# Substitutions in a minibinder against a DUF1311 protein

An aspartate in a short loop between helices was the landmark of this site on the target, a DUF1311 domain-containing protein from Enterobacterales. A 78-residue minibinder faced it with a sheet and a helix. All structures and effects described here are a model's predictions, plausible but never measured.

Target: MKVSNFLIITIFFSFSINAAFTEPEMSQLNDINEKYIKEAEIAKKKLNASIKESISNLPKERSNILRLHKLLEEATKEKCRLMILESLNTDAEIASKYECLANEYNSESKFFRSIY

Starting binder: EEIKLSSARKPGDDIAFNLRYTLNGKAAEVKIWLEGDKWKLVLVLPETGEVIDKAEASSPREAYRKAKRLAKKYLESQ

In silico complex, binder last:
Amino acid sequence: MKVSNFLIITIFFSFSINAAFTEPEMSQLNDINEKYIKEAEIAKKKLNASIKESISNLPKERSNILRLHKLLEEATKEKCRLMILESLNTDAEIASKYECLANEYNSESKFFRSIY
Amino acid sequence: EEIKLSSARKPGDDIAFNLRYTLNGKAAEVKIWLEGDKWKLVLVLPETGEVIDKAEASSPREAYRKAKRLAKKYLESQ
């Protein structure tokens, strides 16, 4: 605590510290999972922005761009499901899934930025 | 028989992935952790913890693939 404090005072009634705020002791597995979940969220936000930009550049194609996005959503879901089959129910499952999603969203973003 | 993968994570494990591979009744574990930007892997025997091979990778997917490769190489030679 920086968190200055915990103020000395009660220190001796609790050993469960560590900083209570500590950065609590976190397993590296949890940190890695959170990192890839966040990366996939960032990539999805970027994809949504790229789609909006492509619609702005090609307004007559709005309905076709939205249809393509929906098709890509279904394709990405199935590609990543297949890619992680061997890692299901292991420590690698979550990071593998979200790494796959982030990579697909970034590739899709590149596509939508290339059309105008 | 195909190589099979399961989790080897135990309470209190503080590494990224702990993977157990089995083939023909024999087992090996690969412990994987991240140091800075490098993914570190060690292949260990489950009963003794003896390290019998090592590798490095640059991503979790590469680490996962190398783990399978290390384990398969060892288990097939047994």
């Amino acid at each position: 605590m920086k968190v200055s404090n915990f103020l000395i005072i009660t220190i001796f009634f609790s050993f469960s510290i560590n900083a209570a705020f500590t950065e609590p002791e976190m397993s590296q597995l949890n940190d890695i999972n959170e990192k890839y979940i966040k990366e996939a969220e960032i990539a999805k936000k970027k994809l949504n922005a790229s789609i909006k930009e492509s619609i702005s550049n090609l307004p007559k194609e709005r309905s076709n761009i939205l249809r393509l996005h929906k098709l890509l959503e279904e394709a990405t879901k199935e590609k990543c499901r297949l890619m992680i089959l061997e890692s299901l129910n292991t420590d690698a499952e979550i990071a593998s899934k979200y790494e796959c999603l982030a990579n697909e969203y970034n590739s899709e973003s590149k596509f939508f930025r290339s059309i105008y | 028989e195909e190589i099979k993968l399961s989790s080897a994570r135990k309470p209190g494990d503080d590494i990224a992935f702990n993977l157990r591979y089995t083939l023909n009744g024999k087992a090996a574990e690969v412990k994987i952790w991240l140091e800075g930007d490098k993914w570190k892997l060690v292949l260990v025997l489950p009963e003794t913890g003896e390290v019998i091979d090592k590798a490095e990778a640059s991503s979790p997917r590469e680490a996962y693939r190398k783990a399978k490769r290390l384990a398969k190489k060892y288990l097939e030679s047994q």

That aspartate, target Asp91, initially met binder Ser7, Arg9, Phe17 and Asn18. The binder's sheet also reached target Gln28, Leu29 and Ile32, while its helix lay across target Glu86 and Glu99. Each mutant was compared with the template, meaning the best design up to that point.

## Arginine 61 to methionine, tyrosine 64 to valine

Both substitutions fell in the binder's helix. Arg61 had touched target Met83 and made a backbone hydrogen bond to Glu99, while Tyr64 lay against target Ala92 and hydrogen-bonded to the backbone of Glu86 and Ser87. The pair appeared highly beneficial to predicted binding and became the template.

Met61 kept the backbone bond and settled against target Ser96, Glu99 and Cys100, while Val64 only grazed the surface. Binder Ser59 gained a hydrogen bond to target Glu99, and Pro60 reached target Ala95. Less bulky, nonpolar side chains may have seated the helix better, though neither substitution could be credited alone.

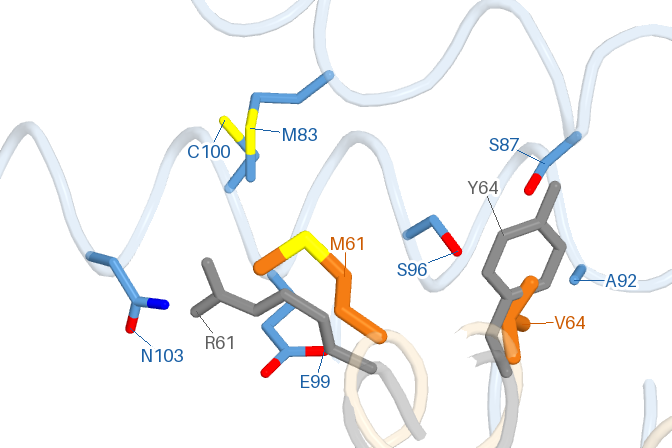
Arginine 61 to methionine and tyrosine 64 to valine (old side chains gray, new orange) near target Met83, Ser87, Ser96 and Glu99 (blue). Here and below, any dashes link polar atoms that lie close in one sampled model; the text goes by what most predictions agree on, which may be fewer bonds.

## Serine 7 to leucine, tryptophan 33 to serine

In the binder's sheet, Ser7 had brushed target Asn89, Thr90 and Asp91, and Trp33 had skimmed target Gln28. For leucine and serine in their places, the model expected binding to fall, and the template stayed.

The binder shifted, bringing Leu7 against target Phe12, outside the original site, and Arg9 stopped packing against target Asp91. Either the new hydrophobic side chain or the missing tryptophan could have prompted the move.

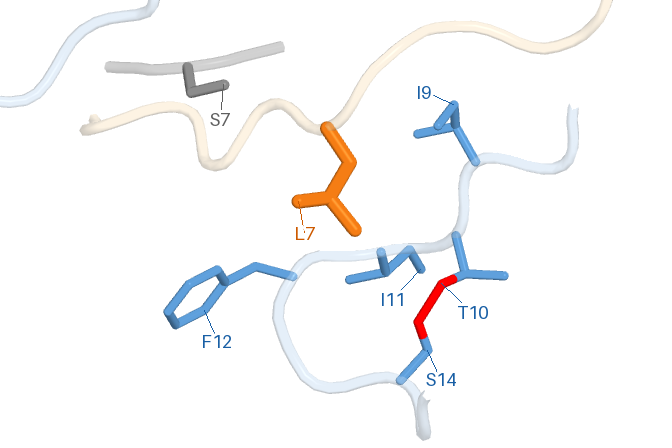
Serine 7 to leucine, with the earlier binder superimposed, near target Ile11 and Phe12.

## Leucine 5 to valine, serine 7 to lysine

On the binder's first strand, Leu5 had rested on target Glu86 and Thr90, while Ser7 hardly reached the target loop. For the valine and lysine mutant, predicted binding probably improved, and both substitutions were carried forward.

Val5 kept target Thr90, Lys7 lay along Asn89 and Thr90, and binder Leu19 joined them on Thr90. Fuller coverage of this loop seemingly outweighed the loss of binder Lys68's salt bridge to target Glu86.

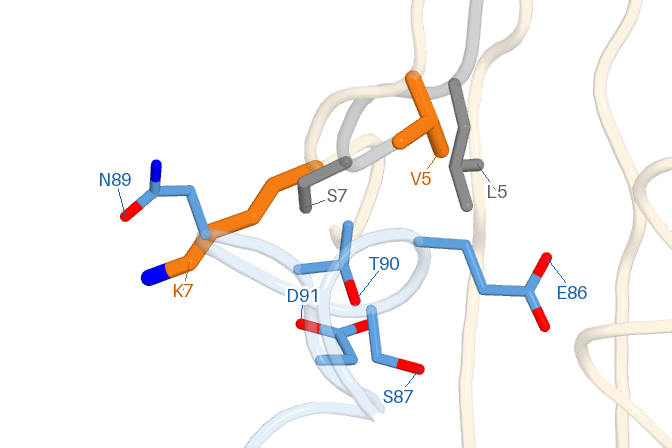
Leucine 5 to valine and serine 7 to lysine beside target Glu86, Asn89 and Thr90.

## Arginine 9 to histidine

From a binder loop, Arg9 had leaned on target Leu29 and formed a salt bridge with Asp91. Modelled binding after the histidine substitution was tentatively reduced.

His9 still touched both residues and hydrogen-bonded to target Ser27, but the salt bridge vanished, as did binder Ala16's hold on target Gln28. A shorter, mostly neutral side chain was presumably a poorer partner for the aspartate.

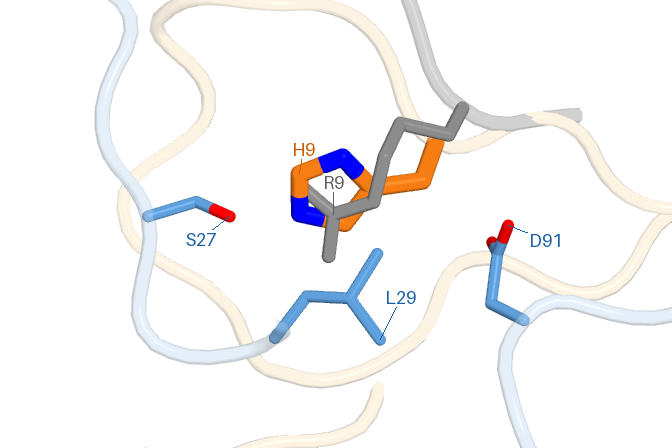
Arginine 9 to histidine among target Ser27, Leu29 and Asp91.

## Serine 59 to arginine, methionine 61 to arginine

Binder Ser59 had hydrogen-bonded to target Glu99, and Met61 now spanned target Met83, Ser96, Glu99 and Cys100. The double arginine mutant's predicted grip was looser than the template's.

Arg59 made a salt bridge with target Glu99, but Arg61 missed Cys100, and binder Pro60 left target Ala95. The added charge pair apparently did not repay the lost packing.

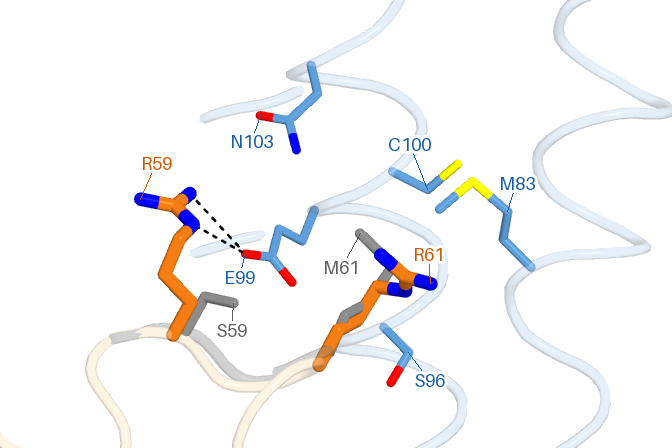
Serine 59 and methionine 61 to arginine near target Met83, Glu99 and Cys100.

## Asparagine 18 to aspartate

Asn18, on the binder's second strand, had bonded through its backbone to target Asp91. Aspartate here appeared inconsequential for computed binding and was not kept. The bond survived, probably because it depended little on the side chain.

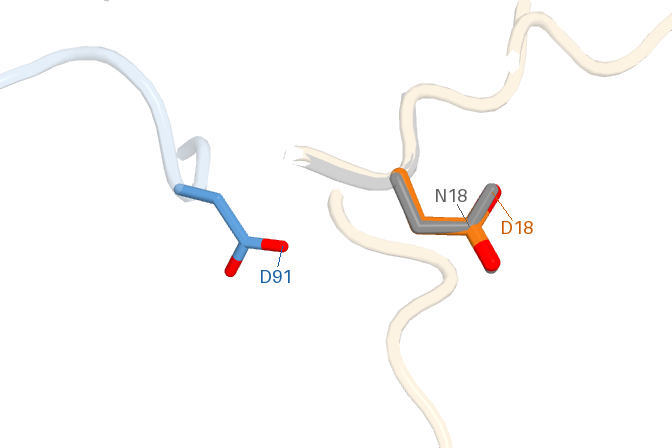
Asparagine 18 to aspartate beside target Asp91.

## Asparagine 18 to valine, arginine 65 to lysine

The same backbone partner of target Asp91 changed along with binder Arg65, a helix residue at the fringe of target Met83 and Glu86. The model expected binding to hold, and the template stayed. Val18 preserved the backbone bond and Lys65 remained peripheral, suggesting that neither side chain contributed much.

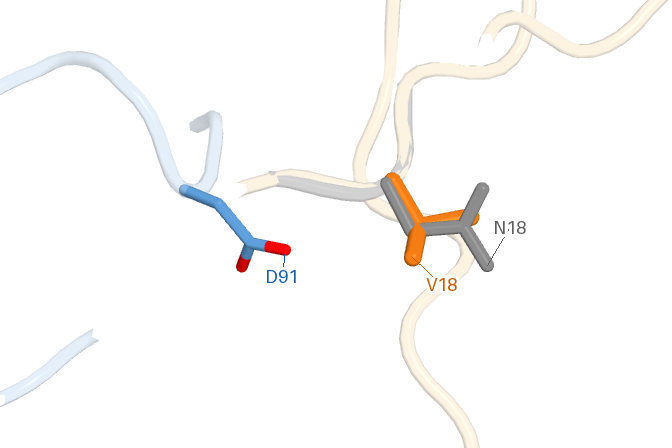
Asparagine 18 to valine beside target Asp91.

## Lysine 7 to tyrosine, phenylalanine 17 to valine

Binder Lys7 had covered target Asn89 and Thr90, while Phe17, on the second strand, sat among target Leu29, Ile32, Asp91, Ala92 and Ala95. With tyrosine and valine there, predicted binding probably deteriorated severely.

The model could not place this binder reliably, leaving no contacts to interpret. Removing a ring that joined two parts of the site was a plausible cause, but Tyr7 may have contributed.

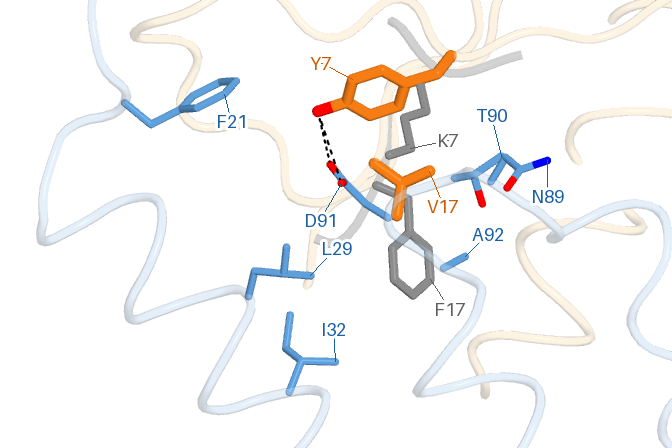
Lysine 7 to tyrosine and phenylalanine 17 to valine with target Leu29, Ile32, Thr90 and Asp91.

## Valine 64 to lysine

Val64, in the binder's helix, had rested against target Glu86. Computed binding after the lysine substitution was, tentatively, much reduced.

Lys64 hydrogen-bonded to that glutamate's backbone, and binder Lys68 regained its salt bridge. However, binder Ala16 lost target Gln28, and Leu19 lost target Thr90. Accommodating a long, charged side chain here may have disturbed the sheet's fit.

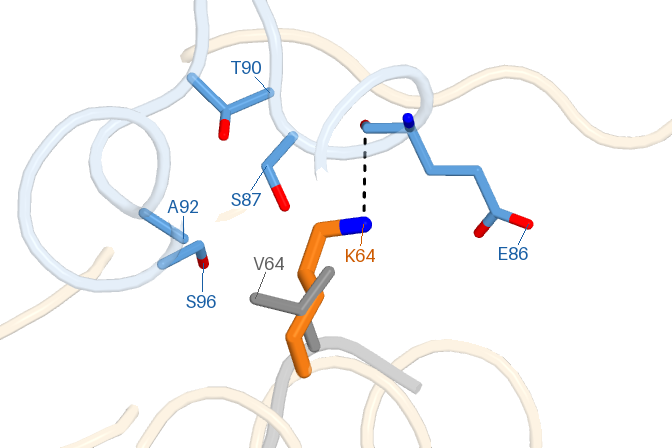
Valine 64 to lysine near target Glu86, Ser87 and Ala92.

## Isoleucine 15 to valine

Ile15, in a binder loop, had made only glancing contact with target Gln28 and Leu29. The valine mutant's modelled grip was no tighter or looser than before, and it was set aside. Val15 was equally marginal, so the missing methyl group probably mattered little.

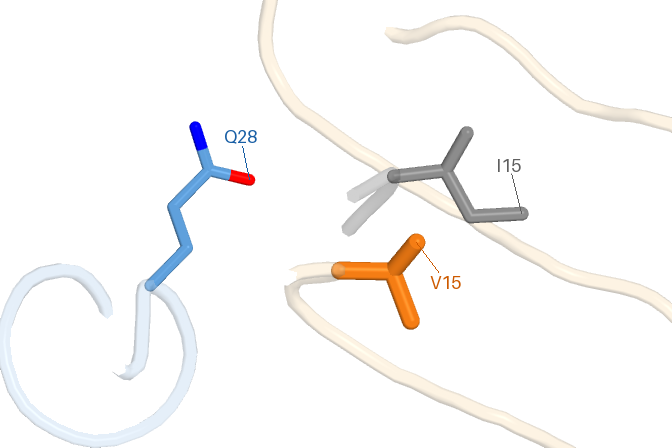
Isoleucine 15 to valine beside target Gln28.

## Methionine 61 to glutamine

Binder Met61 had filled the patch formed by target Met83, Ser96, Glu99 and Cys100. Glutamine in its place appeared detrimental to predicted binding.

Gln61 retained only target Glu99, backbone bond included, and binder Pro60 lost target Ala95. Because the two side chains are similar in length, the amide's polarity was the likelier problem beside the target's sulfur-containing residues.

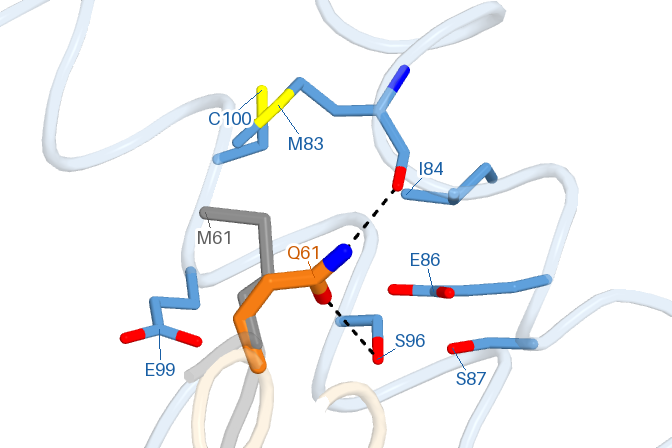
Methionine 61 to glutamine near target Met83, Ser96, Glu99 and Cys100.

## Valine 5 to glycine, valine 64 to arginine

These binder valines had touched target Thr90 and Glu86, respectively. For glycine and arginine together, the model expected binding to fall steeply.

Arg64 formed a salt bridge with target Glu86 and a hydrogen bond with Ser87. Yet Gly5 scarcely reached target Thr90, binder Leu19 left it, and Met61 lost target Ser96. As with Lys64, new polar contacts seemed to come at the expense of packing, although glycine may also have loosened the strand.

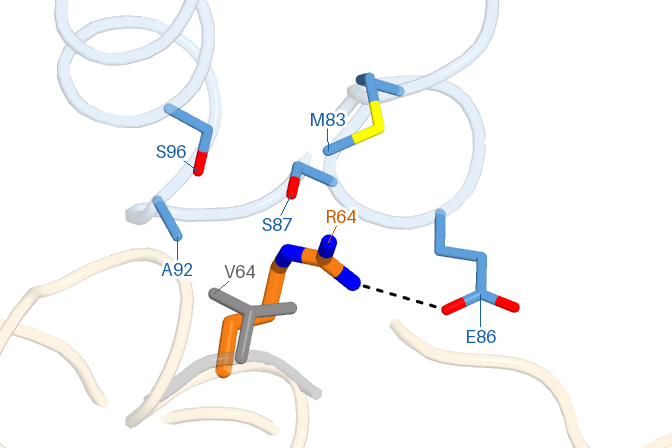
Valine 64 to arginine near target Glu86, Ser87 and Ala92.

## Proline 60 to isoleucine, methionine 61 to histidine

At the start of the binder's helix, Pro60 had touched target Tyr36 and Ala95, next to Met61 in its patch around target Cys100. For this mutant, predicted binding probably persisted unchanged, and the template stayed.

Ile60 added contacts with target Ser96 and Glu99. His61 gave up target Ser96 and Cys100 but hydrogen-bonded to the backbone of Met83, while binder Ser59 lost its bond to target Glu99. Gains and losses may have cancelled.

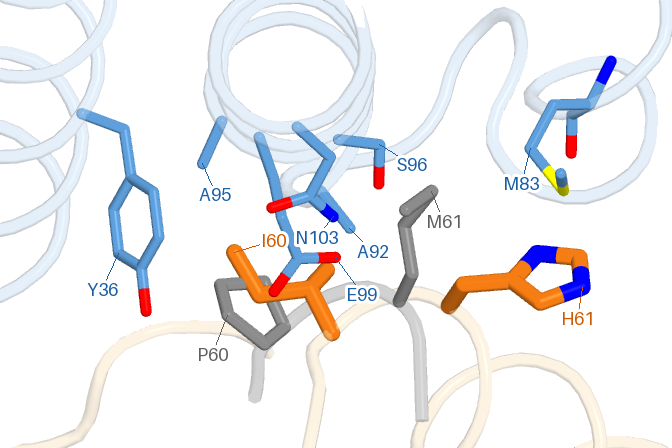
Proline 60 to isoleucine and methionine 61 to histidine near target Tyr36, Met83 and Glu99.

## Lysine 7 to leucine, alanine 16 to phenylalanine

Binder Lys7 had lain along target Asn89 and Thr90, and Ala16 had nestled against target Gln28, bonding to it through the backbone. The mutant's computed grip was far looser than before.

Leu7 traded target Asn89 for Asp91. Phe16 touched target Gln28 and Ile32, but both it and binder Leu34 lacked the earlier backbone bonds to Gln28. The ring may have wedged the sheet away, though its effect was not isolated.

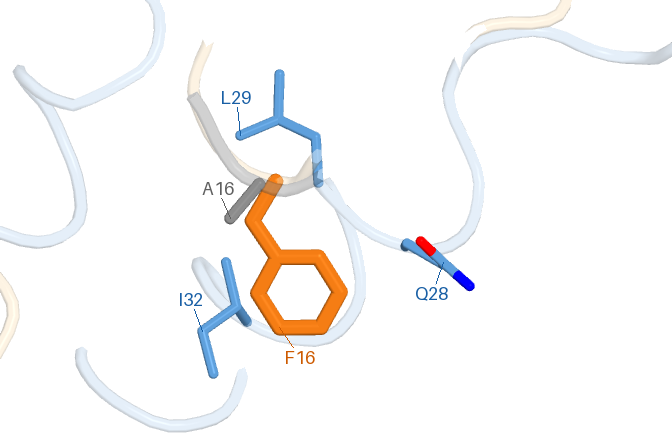
Alanine 16 to phenylalanine beside target Gln28, Leu29 and Ile32.

## Alanine 16 to arginine, proline 60 to histidine

Two compact binder residues were enlarged: Ala16, against target Gln28, and Pro60, against target Tyr36 and Ala95. Predicted binding afterward was, tentatively, greatly reduced.

No dependable arrangement of the complex emerged, so contacts could not explain the result. Crowding at either position was possible.

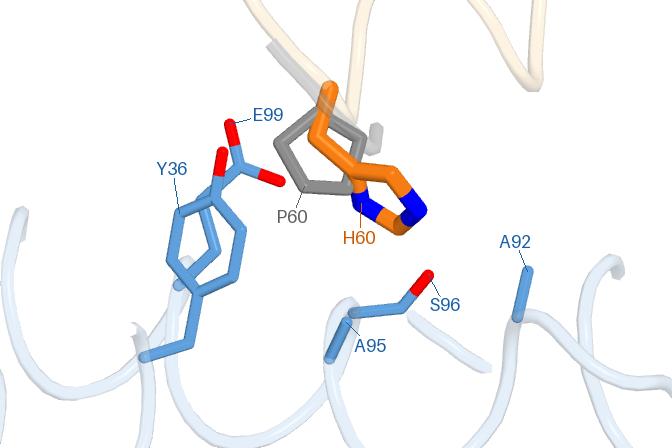
Proline 60 to histidine with target Tyr36, Ala95 and Glu99.

## Tryptophan 39 to phenylalanine

Trp39, on the binder's fourth strand, had pressed against target Ile32. Phenylalanine appeared beneficial to modelled binding and entered the template.

Phe39 still met target Ile32, whereas binder Phe17 no longer did. The smaller ring may have fitted more comfortably, but the contacts offered no clear explanation.

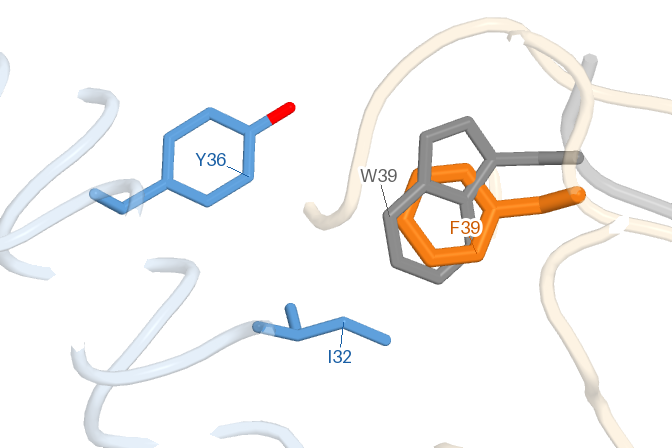
Tryptophan 39 to phenylalanine near target Ile32 and Tyr36.

## Tryptophan 33 to phenylalanine

Trp33, on the binder's third strand, had only skimmed target Gln28. For phenylalanine, the model expected binding to hold, and the substitution was not kept. Phe33 made the same faint contact, consistent with a position at the edge of the interface.

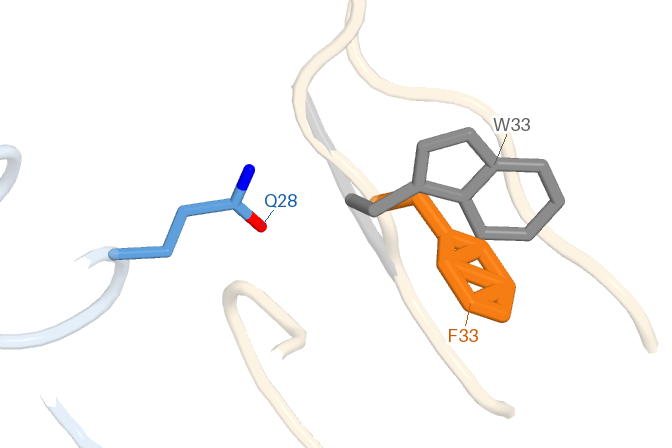
Tryptophan 33 to phenylalanine beside target Gln28.

## The substitutions carried forward

The best design combined leucine 5 to valine, serine 7 to lysine, tryptophan 39 to phenylalanine, arginine 61 to methionine and tyrosine 64 to valine. Its predicted binding far surpassed that of the starting binder, and its interface was modelled with confidence.

Final binder: EEIKVSKARKPGDDIAFNLRYTLNGKAAEVKIWLEGDKFKLVLVLPETGEVIDKAEASSPMEAVRKAKRLAKKYLESQ

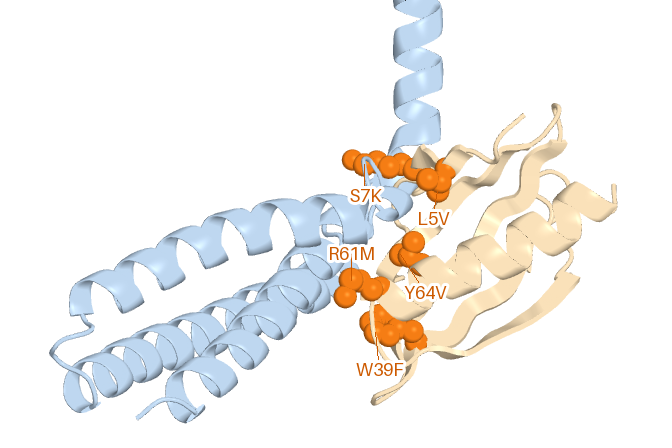
The final complex, with the target pale blue, the binder pale orange and the substituted side chains as orange spheres.

## What this target wanted from a binder

Around target Asp91, the predictions favored a binder with arginine at 9 for the salt bridge, a backbone bond from the tolerant position 18, and probably an aromatic ring at 17. Binder Val5, Lys7 and Leu19 together covered target Thr90. Against target Ile32, phenylalanine at 39 was preferred to tryptophan.

Along the binder's helix, they favored methionine at 61 for the patch between target Met83 and Cys100, and a small nonpolar residue at 64. Binder positions 15, 33 and 65 accepted conservative substitutions.

The predictions argued against long, charged side chains at 64, glutamine at 61, and new salt bridges bought with lost packing. They also suggested, from paired substitutions only, avoiding bulk at 16, where alanine left room for the backbone of binder residues 16 and 34 to bond to target Gln28.